Scientist: The target is a glutathione transferase from Spermatophyta: MVVKVYGLVQSACTQRVIACLLEMGVDFELVHVDLDAGEHKRPEFLVRQYADRVPSLMGNNLEERAMVDQWLEVEAHNFNDLIFTLVLQLVILPRMGEPGDLALAHSCEQKLEKVLDVYEQRLSKCNYLAGDSFTLADLSHLPGIRYLMNEANMGHLITERKNVNAWWQDISNRPSWKKLMKLAGY

The starting nanobody, numbered sequentially along its chain, is: DVQLVESGGGLVQPGGSLRLSCAASGRPVSDMIFGWFRQAPGKAREFVVAIFWGGETVDAVSLEGRFTISRDNAKNTVYLQINSLRPEDTAVYYCASFVFGSGGSGSSDGFYFYWGQGTLVTVSS

Predicted complex (target, then binder):
């Protein structure tokens, strides 16, 4: 059975779905346009549906599952929103000839530094965010950190933190992510 | 080949609400990042709010969350909901789209953007 994924391969939400499917070894077809699919096929909802079918991505017991869920909330509320603001203000608006709000971008960078300091402490104690194994908590960060490194020219936020950098090197070298980056033309 | 046509502007009273539409053609709205901008008379154009492919939004902090962007993929249309209208919101409102280059090259040369012609919103004092 071939799973259809609706979205643009450069989109963070679509990338999380594809990375999840690649971790599962599931064949899929990327469908560029879905004018009739409606909003019930939101990528973030699909990521959780697929990850729930692979216990290693969501944890193998209630305690591990709760830890994965906690770090997914940290990503959603403390990491992801900052990334989209930075990309808009530093990359998109200037490319359109519009001034970015540099004060807002600076504020977002400062908040992201604090978030990554928390990650640095966590990763000094665990190999991955939710524990000793790669899970959806780690996977969810792949698109956002790529945007920081490759689009926003803020890779120093990652590389200057020893454990965050080692973690990034580990998760970004997974075959699933490498294959996805090739599919996206990166 | 992407065309953006705004509509829904008009005269409104302070405290009122208005919904602007941006009808897109030539490319699915799900493939583009959209933004709303506005330009008051004699002022520079300013960013209002944007929506990314996955529905993530970024808004201008100074507008206090009164502006909400949304899209309807089936109608290939993007909307701007403006609430609690104030006289200083009087402006021509523009829809714009941003497309990273075809094929995801990773090159800075691989992007395009498109602008609508604008729709006037007047908030009476």
């Amino acid at each position: 059975m071939v799973v259809k994924v609706y979205g643009l391969v450069q989109s963070a939400c679509t990338q999380r779905v594809i990375a999840c499917l690649l971790e599962m070894g599931v064949d899929f077809e990327l469908v560029h346009v879905d004018l009739d699919a409606g909003e019930h096929k939101r990528p973030e909802f699909l990521v959780r549906q697929y990850a729930d079918r692979v216990p290693s991505l969501m944890g193998n017991n209630l305690e591990e599952r709760a830890m994965v869920d906690q770090w997914l909330e940290v990503e959603a509320h403390n990491f992801n929103d900052l990334i989209f603001t930075l990309v808009l203000q530093l990359v998109i608006l200037p490319r359109m000839g519009e001034p970015g709000d540099l004060a807002l971008a600076h504020s977002c960078e400062q908040k992201l530094e604090k978030v990554l300091d928390v990650y640095e402490q966590r990763l000094s104690k665990c190999n991955y965010l939710a524990g000793d194994s790669f899970t959806l908590a780690d996977l969810s960060h792949l698109p956002g950190i790529r945007y920081l490194m490759n689009e926003a020219n803020m890779g120093h936020l990652i590389t200057e933190r020893k454990n965050v950098n080692a973690w990034w090197q580990d998760i970004s070298n997974r075959p699933s992510w490498k294959k996805l980056m090739k599919l996206a033309g990166y | 080949d992407v065309q953006l046509v705004e509509s829904g502007g008009g005269l409104v009273q302070p405290g009122g609400s208005l919904r602007l539409s941006c009808a897109a053609s030539g490319r699915p709205v799900s493939d583009m990042i959209f933004g709303w901008f506005r330009q008051a008379p004699g002022k520079a154009r300013e960013f209002v709010v944007a929506i990314f492919w996955g529905g993530e939004t970024v808004d201008a902090v100074s507008l206090e969350g009164r502006f909400t962007i949304s899209r309807d993929n089936a109608k290939n249309t993007v909307y701007l909901q403006i609430n609690s209208l104030r006289p200083e919101d009087t402006a021509v409102y523009y829809c714009a789209s941003f497309v990273f280059g075809s094929g995801g090259s990773g090159s800075s040369d691989g992007f395009y953007f498109y602008w609508g012609q604008g729709t006037l919103v007047t908030v009476s004092s």

Colleague: The structures here are modelled, so every effect on binding is a prediction rather than a measurement.

Scientist: What does F98Y do in the binder's CDR3?

Colleague: F98 rests against target I92, R95 and M96. The substitution is computed to be favorable and joins the parent sequence, the best design so far. Tyrosine keeps those contacts and adds a hydrogen bond to R95, although binder D31 loses its packing and hydrogen bond with target H32. The likely benefit is a polar link gained without giving up the ring.

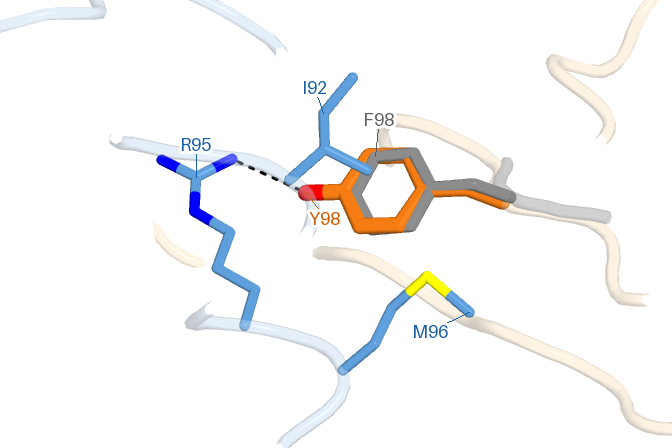
F98Y beside target I92, R95 and M96, with the old side chain gray, the new one orange and target residues blue. Throughout, dashed lines are the polar contacts of just the one model drawn; the discussion ignores those that don't recur across predictions.

Scientist: What about E56R/F113R?

Colleague: Binder E56, in CDR2, lies against target F84, and F113, in CDR3, against target M96. The modelled interaction gets much weaker, with no reliable pose. Reversing one charge and placing another beside methionine could both be costly, but this trial cannot separate them.

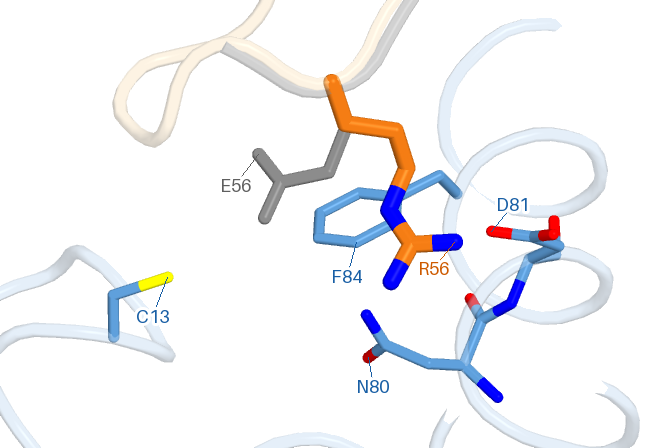
E56R laid onto the parent's pose, near target N80, D81 and F84.

Scientist: And E56I alone?

Colleague: This replaces the same glutamate beside target F84, and it is computed to be strongly unfavorable. No trustworthy complex emerges. A hydrophobic residue might seem suited to a phenylalanine neighbor, but isoleucine branches close to the backbone and may fit this loop poorly.

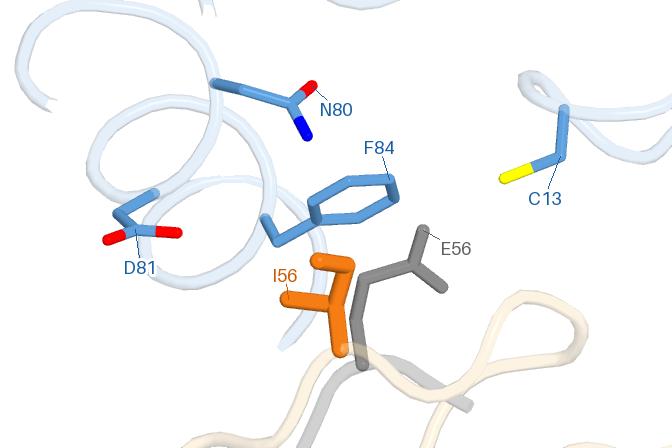
E56I with target N80, D81 and F84.

Scientist: How does F52I fare, also in CDR2?

Colleague: Binder F52 sits on a hydrophobic, helical patch formed by target F84, L88 and I92. The modelled interaction gets far weaker, and the binder's placement becomes uncertain. Isoleucine is also nonpolar, which suggests that the ring's flat shape or reach matters.

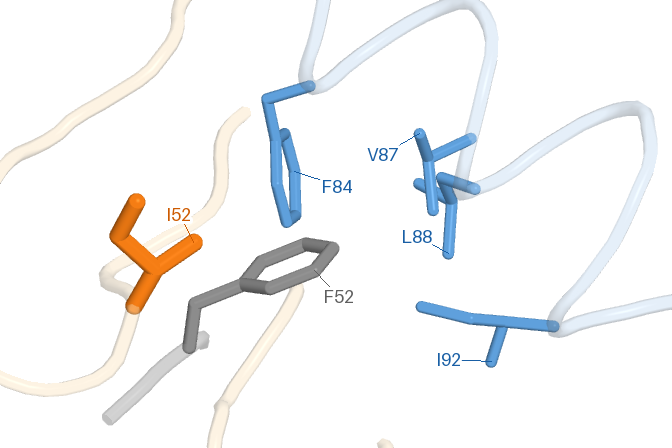
F52I among target F84, V87, L88 and I92.

Scientist: What happens with S30N in CDR1?

Colleague: Binder S30 has no consistent contact with the target. The modelled interaction is essentially unchanged, so the parent sequence keeps serine. Asparagine only grazes target D34, probably too lightly to matter.

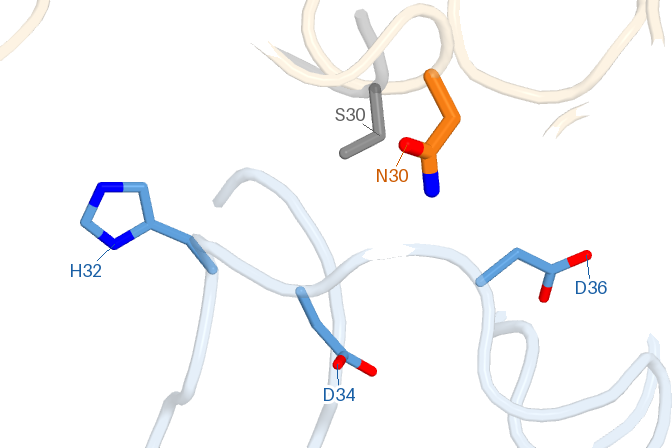
S30N near target H32, D34 and D36.

Scientist: And A50G/F113K?

Colleague: Binder A50, in CDR2, touches target L88, while F113 meets target M96. The pair is computed to be highly unfavorable, leaving no dependable pose. Glycine removes a methyl group and loosens the backbone, and lysine trades a ring for a charge. Either could undermine the nonpolar packing.

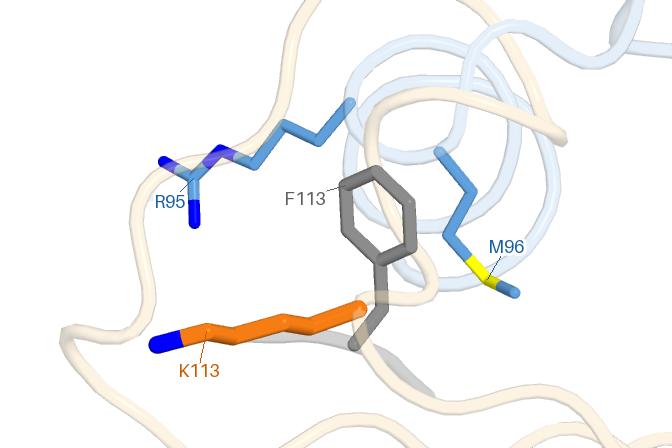
F113K overlaid on the parent's pose, beside target R95 and M96.

Scientist: What does F52L give?

Colleague: It replaces the binder ring that contacts target F84, L88 and I92. The modelled interaction gets much weaker, and the new contacts cannot be assigned. Leucine branches differently from isoleucine yet shares its fate, supporting the idea that hydrophobicity alone is insufficient here.

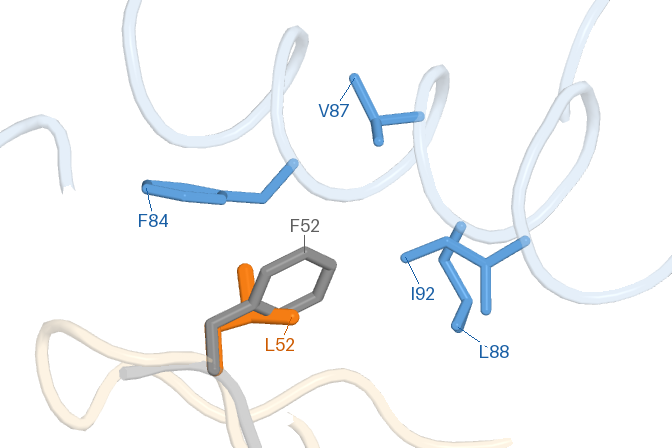
F52L placed on the parent's pose, among target F84, L88 and I92.

Scientist: How about F52V/F100Q?

Colleague: Alongside F52 on that patch, this changes binder F100, a CDR3 residue that just brushes target R95. The combination is computed to be very unfavorable, with no settled pose. Given the single substitutions at 52, losing that ring could be explanation enough, and glutamine's effect stays unknown.

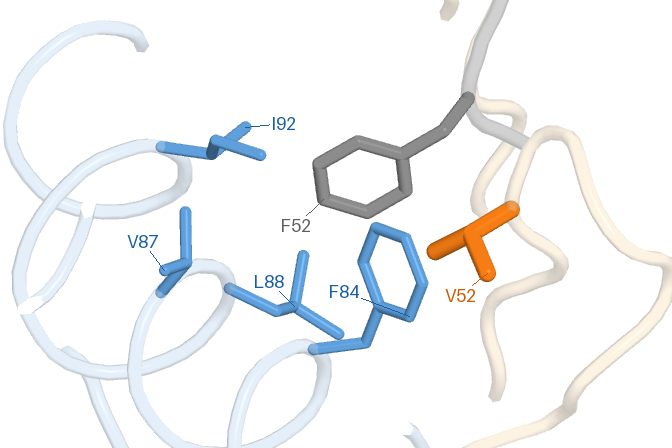
F52V with target F84, V87, L88 and I92.

Scientist: And F52H/E56Y?

Colleague: Both original binder residues touch target F84, with F52 also reaching L88 and I92. The pair is computed to be about neutral, and the parent sequence stays. The binder shifts: H52 hydrogen-bonds to target N80 and contacts F84, while Y56 lies against target D81 and F84. Binder I33 gains target F84 and binder F100 gains target Y147, but framework V61 leaves target L104. Histidine preserves a flat ring, and the new contacts may offset the lost packing, though neither substitution can be credited alone.

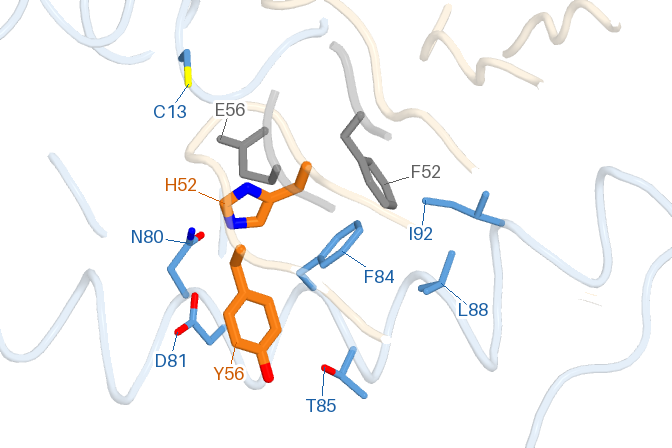
F52H/E56Y with target N80, D81, F84, L88 and I92.

Scientist: What comes of F52Y/F100Y?

Colleague: Each binder ring gains a hydroxyl, one on the target's F84 patch and one at the edge of target R95. The modelled interaction gets far weaker, and no convincing pose remains. The hydroxyl at 52 might be crowded or buried without a partner, but position 100 could also be responsible.

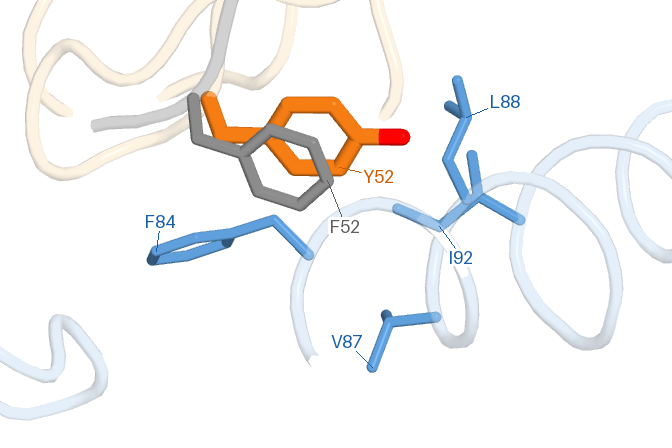
F52Y superimposed on the parent's pose, near target F84, L88 and I92.

Scientist: What about W53Y/G54W in CDR2?

Colleague: Binder W53 leans on target L8 and S11, and G54 lightly touches target C13. This is computed to be strongly unfavorable, with the binding geometry unresolved. Tyrosine offers less surface than tryptophan, while a bulky residue at 54 may clash or distort a turn that relies on glycine.

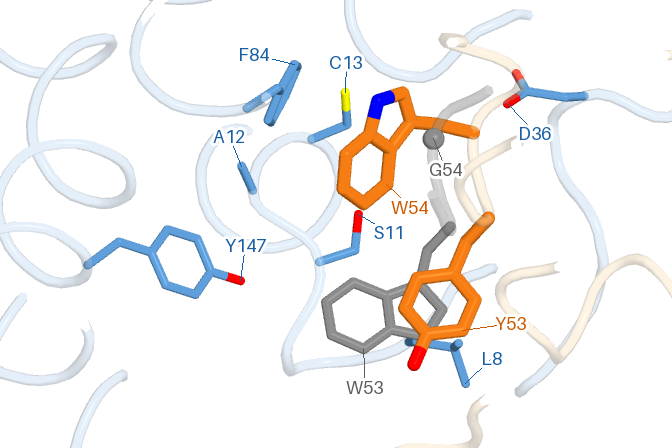
W53Y/G54W near target L8, S11, C13 and Y147.

Scientist: And G54L/A96P?

Colleague: Both binder residues make only glancing contact, G54 with target C13 and A96, at the base of CDR3, with target M96. The modelled interaction gets much weaker, without a credible pose. Such faint contacts do not explain the loss. Backbone strain is plausible, since removing glycine and introducing proline both restrict the chain.

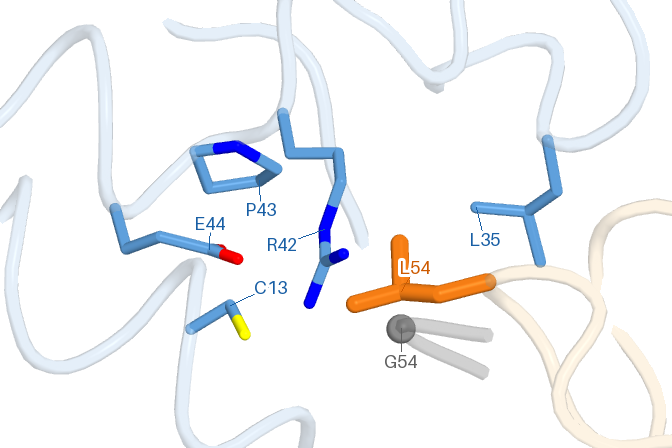
G54L beside target C13, L35, R42 and E44.

Scientist: How does W53L/E56Y do?

Colleague: Binder W53 contacts target L8 and S11, and E56 contacts target F84. The pair is computed to be very unfavorable, and the binder cannot be placed reliably. Y56 is tolerated alongside H52, so suspicion falls on losing tryptophan's broad ring, although that tolerance may depend on the shifted pose.

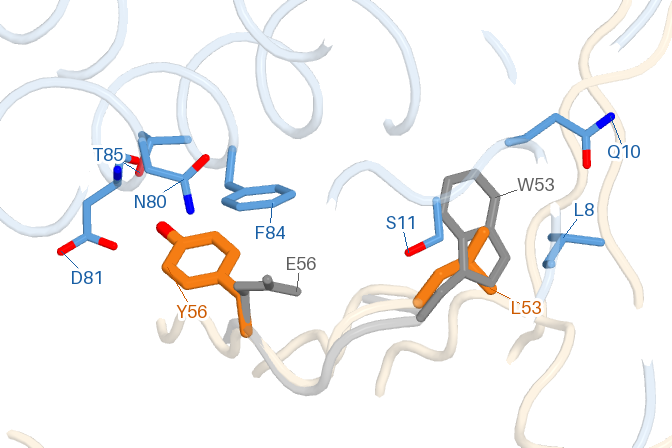
W53L/E56Y laid onto the parent's pose, with target L8, S11, D81 and F84.

Scientist: What about F52L/E56L?

Colleague: These binder positions share target F84, and F52 also covers L88 and I92. The modelled interaction gets far weaker, with no clear arrangement of the partners. F52L alone does similar damage, so a second leucine apparently cannot make up for the ring.

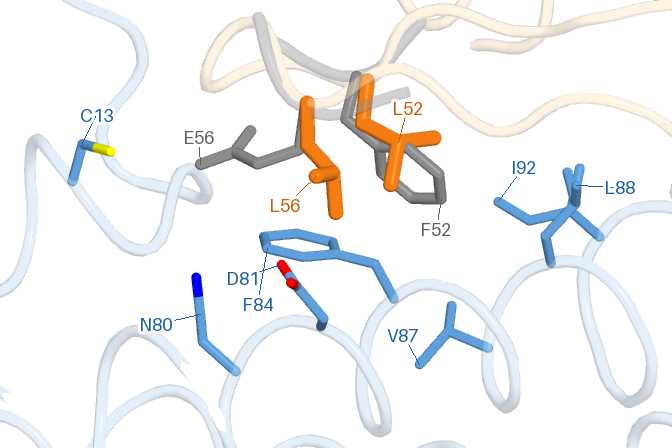
F52L/E56L overlaid on the parent's pose, near target D81, F84, L88 and I92.

Scientist: And V58T/D59Y in CDR2?

Colleague: Binder V58 nestles against target F84, T85 and L88, while D59 has no lasting target contact. The modelled interaction gets stronger, and both substitutions enter the parent sequence. T58 gives up F84, keeps L88 and hydrogen-bonds to T85. Y59 still has no steady partner, and binder F100 gains contact with target Y147. Threonine is about valine's size, with a hydroxyl that probably suits this partly polar spot, but an indirect contribution from D59Y remains possible.

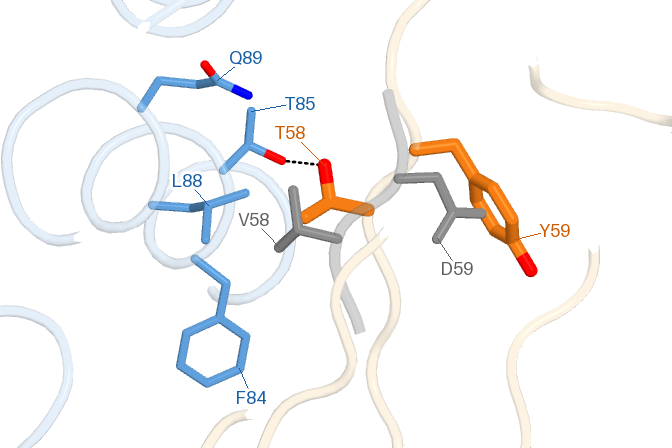
V58T/D59Y with target F84, T85, L88 and Q89.

Scientist: Which design is best overall?

Colleague: It carries V58T/D59Y/F98Y, has a confidently modelled interface and is computed to be far more favorable than the start: DVQLVESGGGLVQPGGSLRLSCAASGRPVSDMIFGWFRQAPGKAREFVVAIFWGGETTYAVSLEGRFTISRDNAKNTVYLQINSLRPEDTAVYYCASYVFGSGGSGSSDGFYFYWGQGTLVTVSS

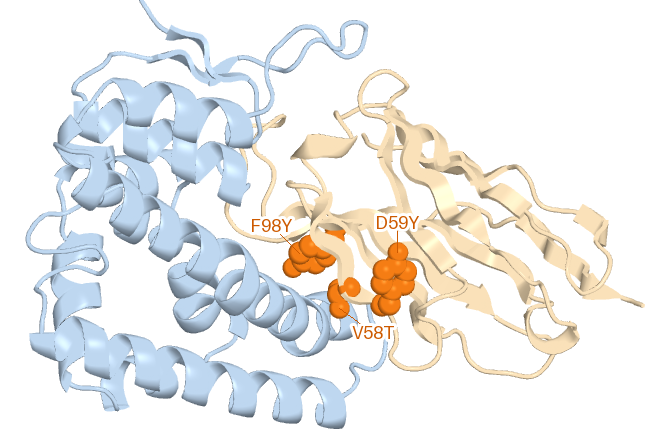
The final complex, with the target pale blue, the binder pale orange and the V58T/D59Y/F98Y side chains as orange spheres.

Scientist: So what does this target want from a binder?

Colleague: The predictions favor nonpolar, largely aromatic cover for its helical surface. Binder F47, A50 and F52 gather around target L88, with F52 also spanning F84 and I92. Binder F37, Y98, F113 and W115 surround target M96, while W53 and F100 reach target Y147. Polar groups appear useful where they find a partner and preserve packing, as with Y98 at target R95 and T58 at target T85. Framework R45 adds a salt bridge to target E98, though no trial tests it.

The predictions argue most directly against aliphatic replacements for binder F52 and against isoleucine at 56. More tentatively, because the evidence comes from paired substitutions, they favor keeping A50, W53, G54 and A96, and avoiding tyrosine at 52 or a positive charge at 113.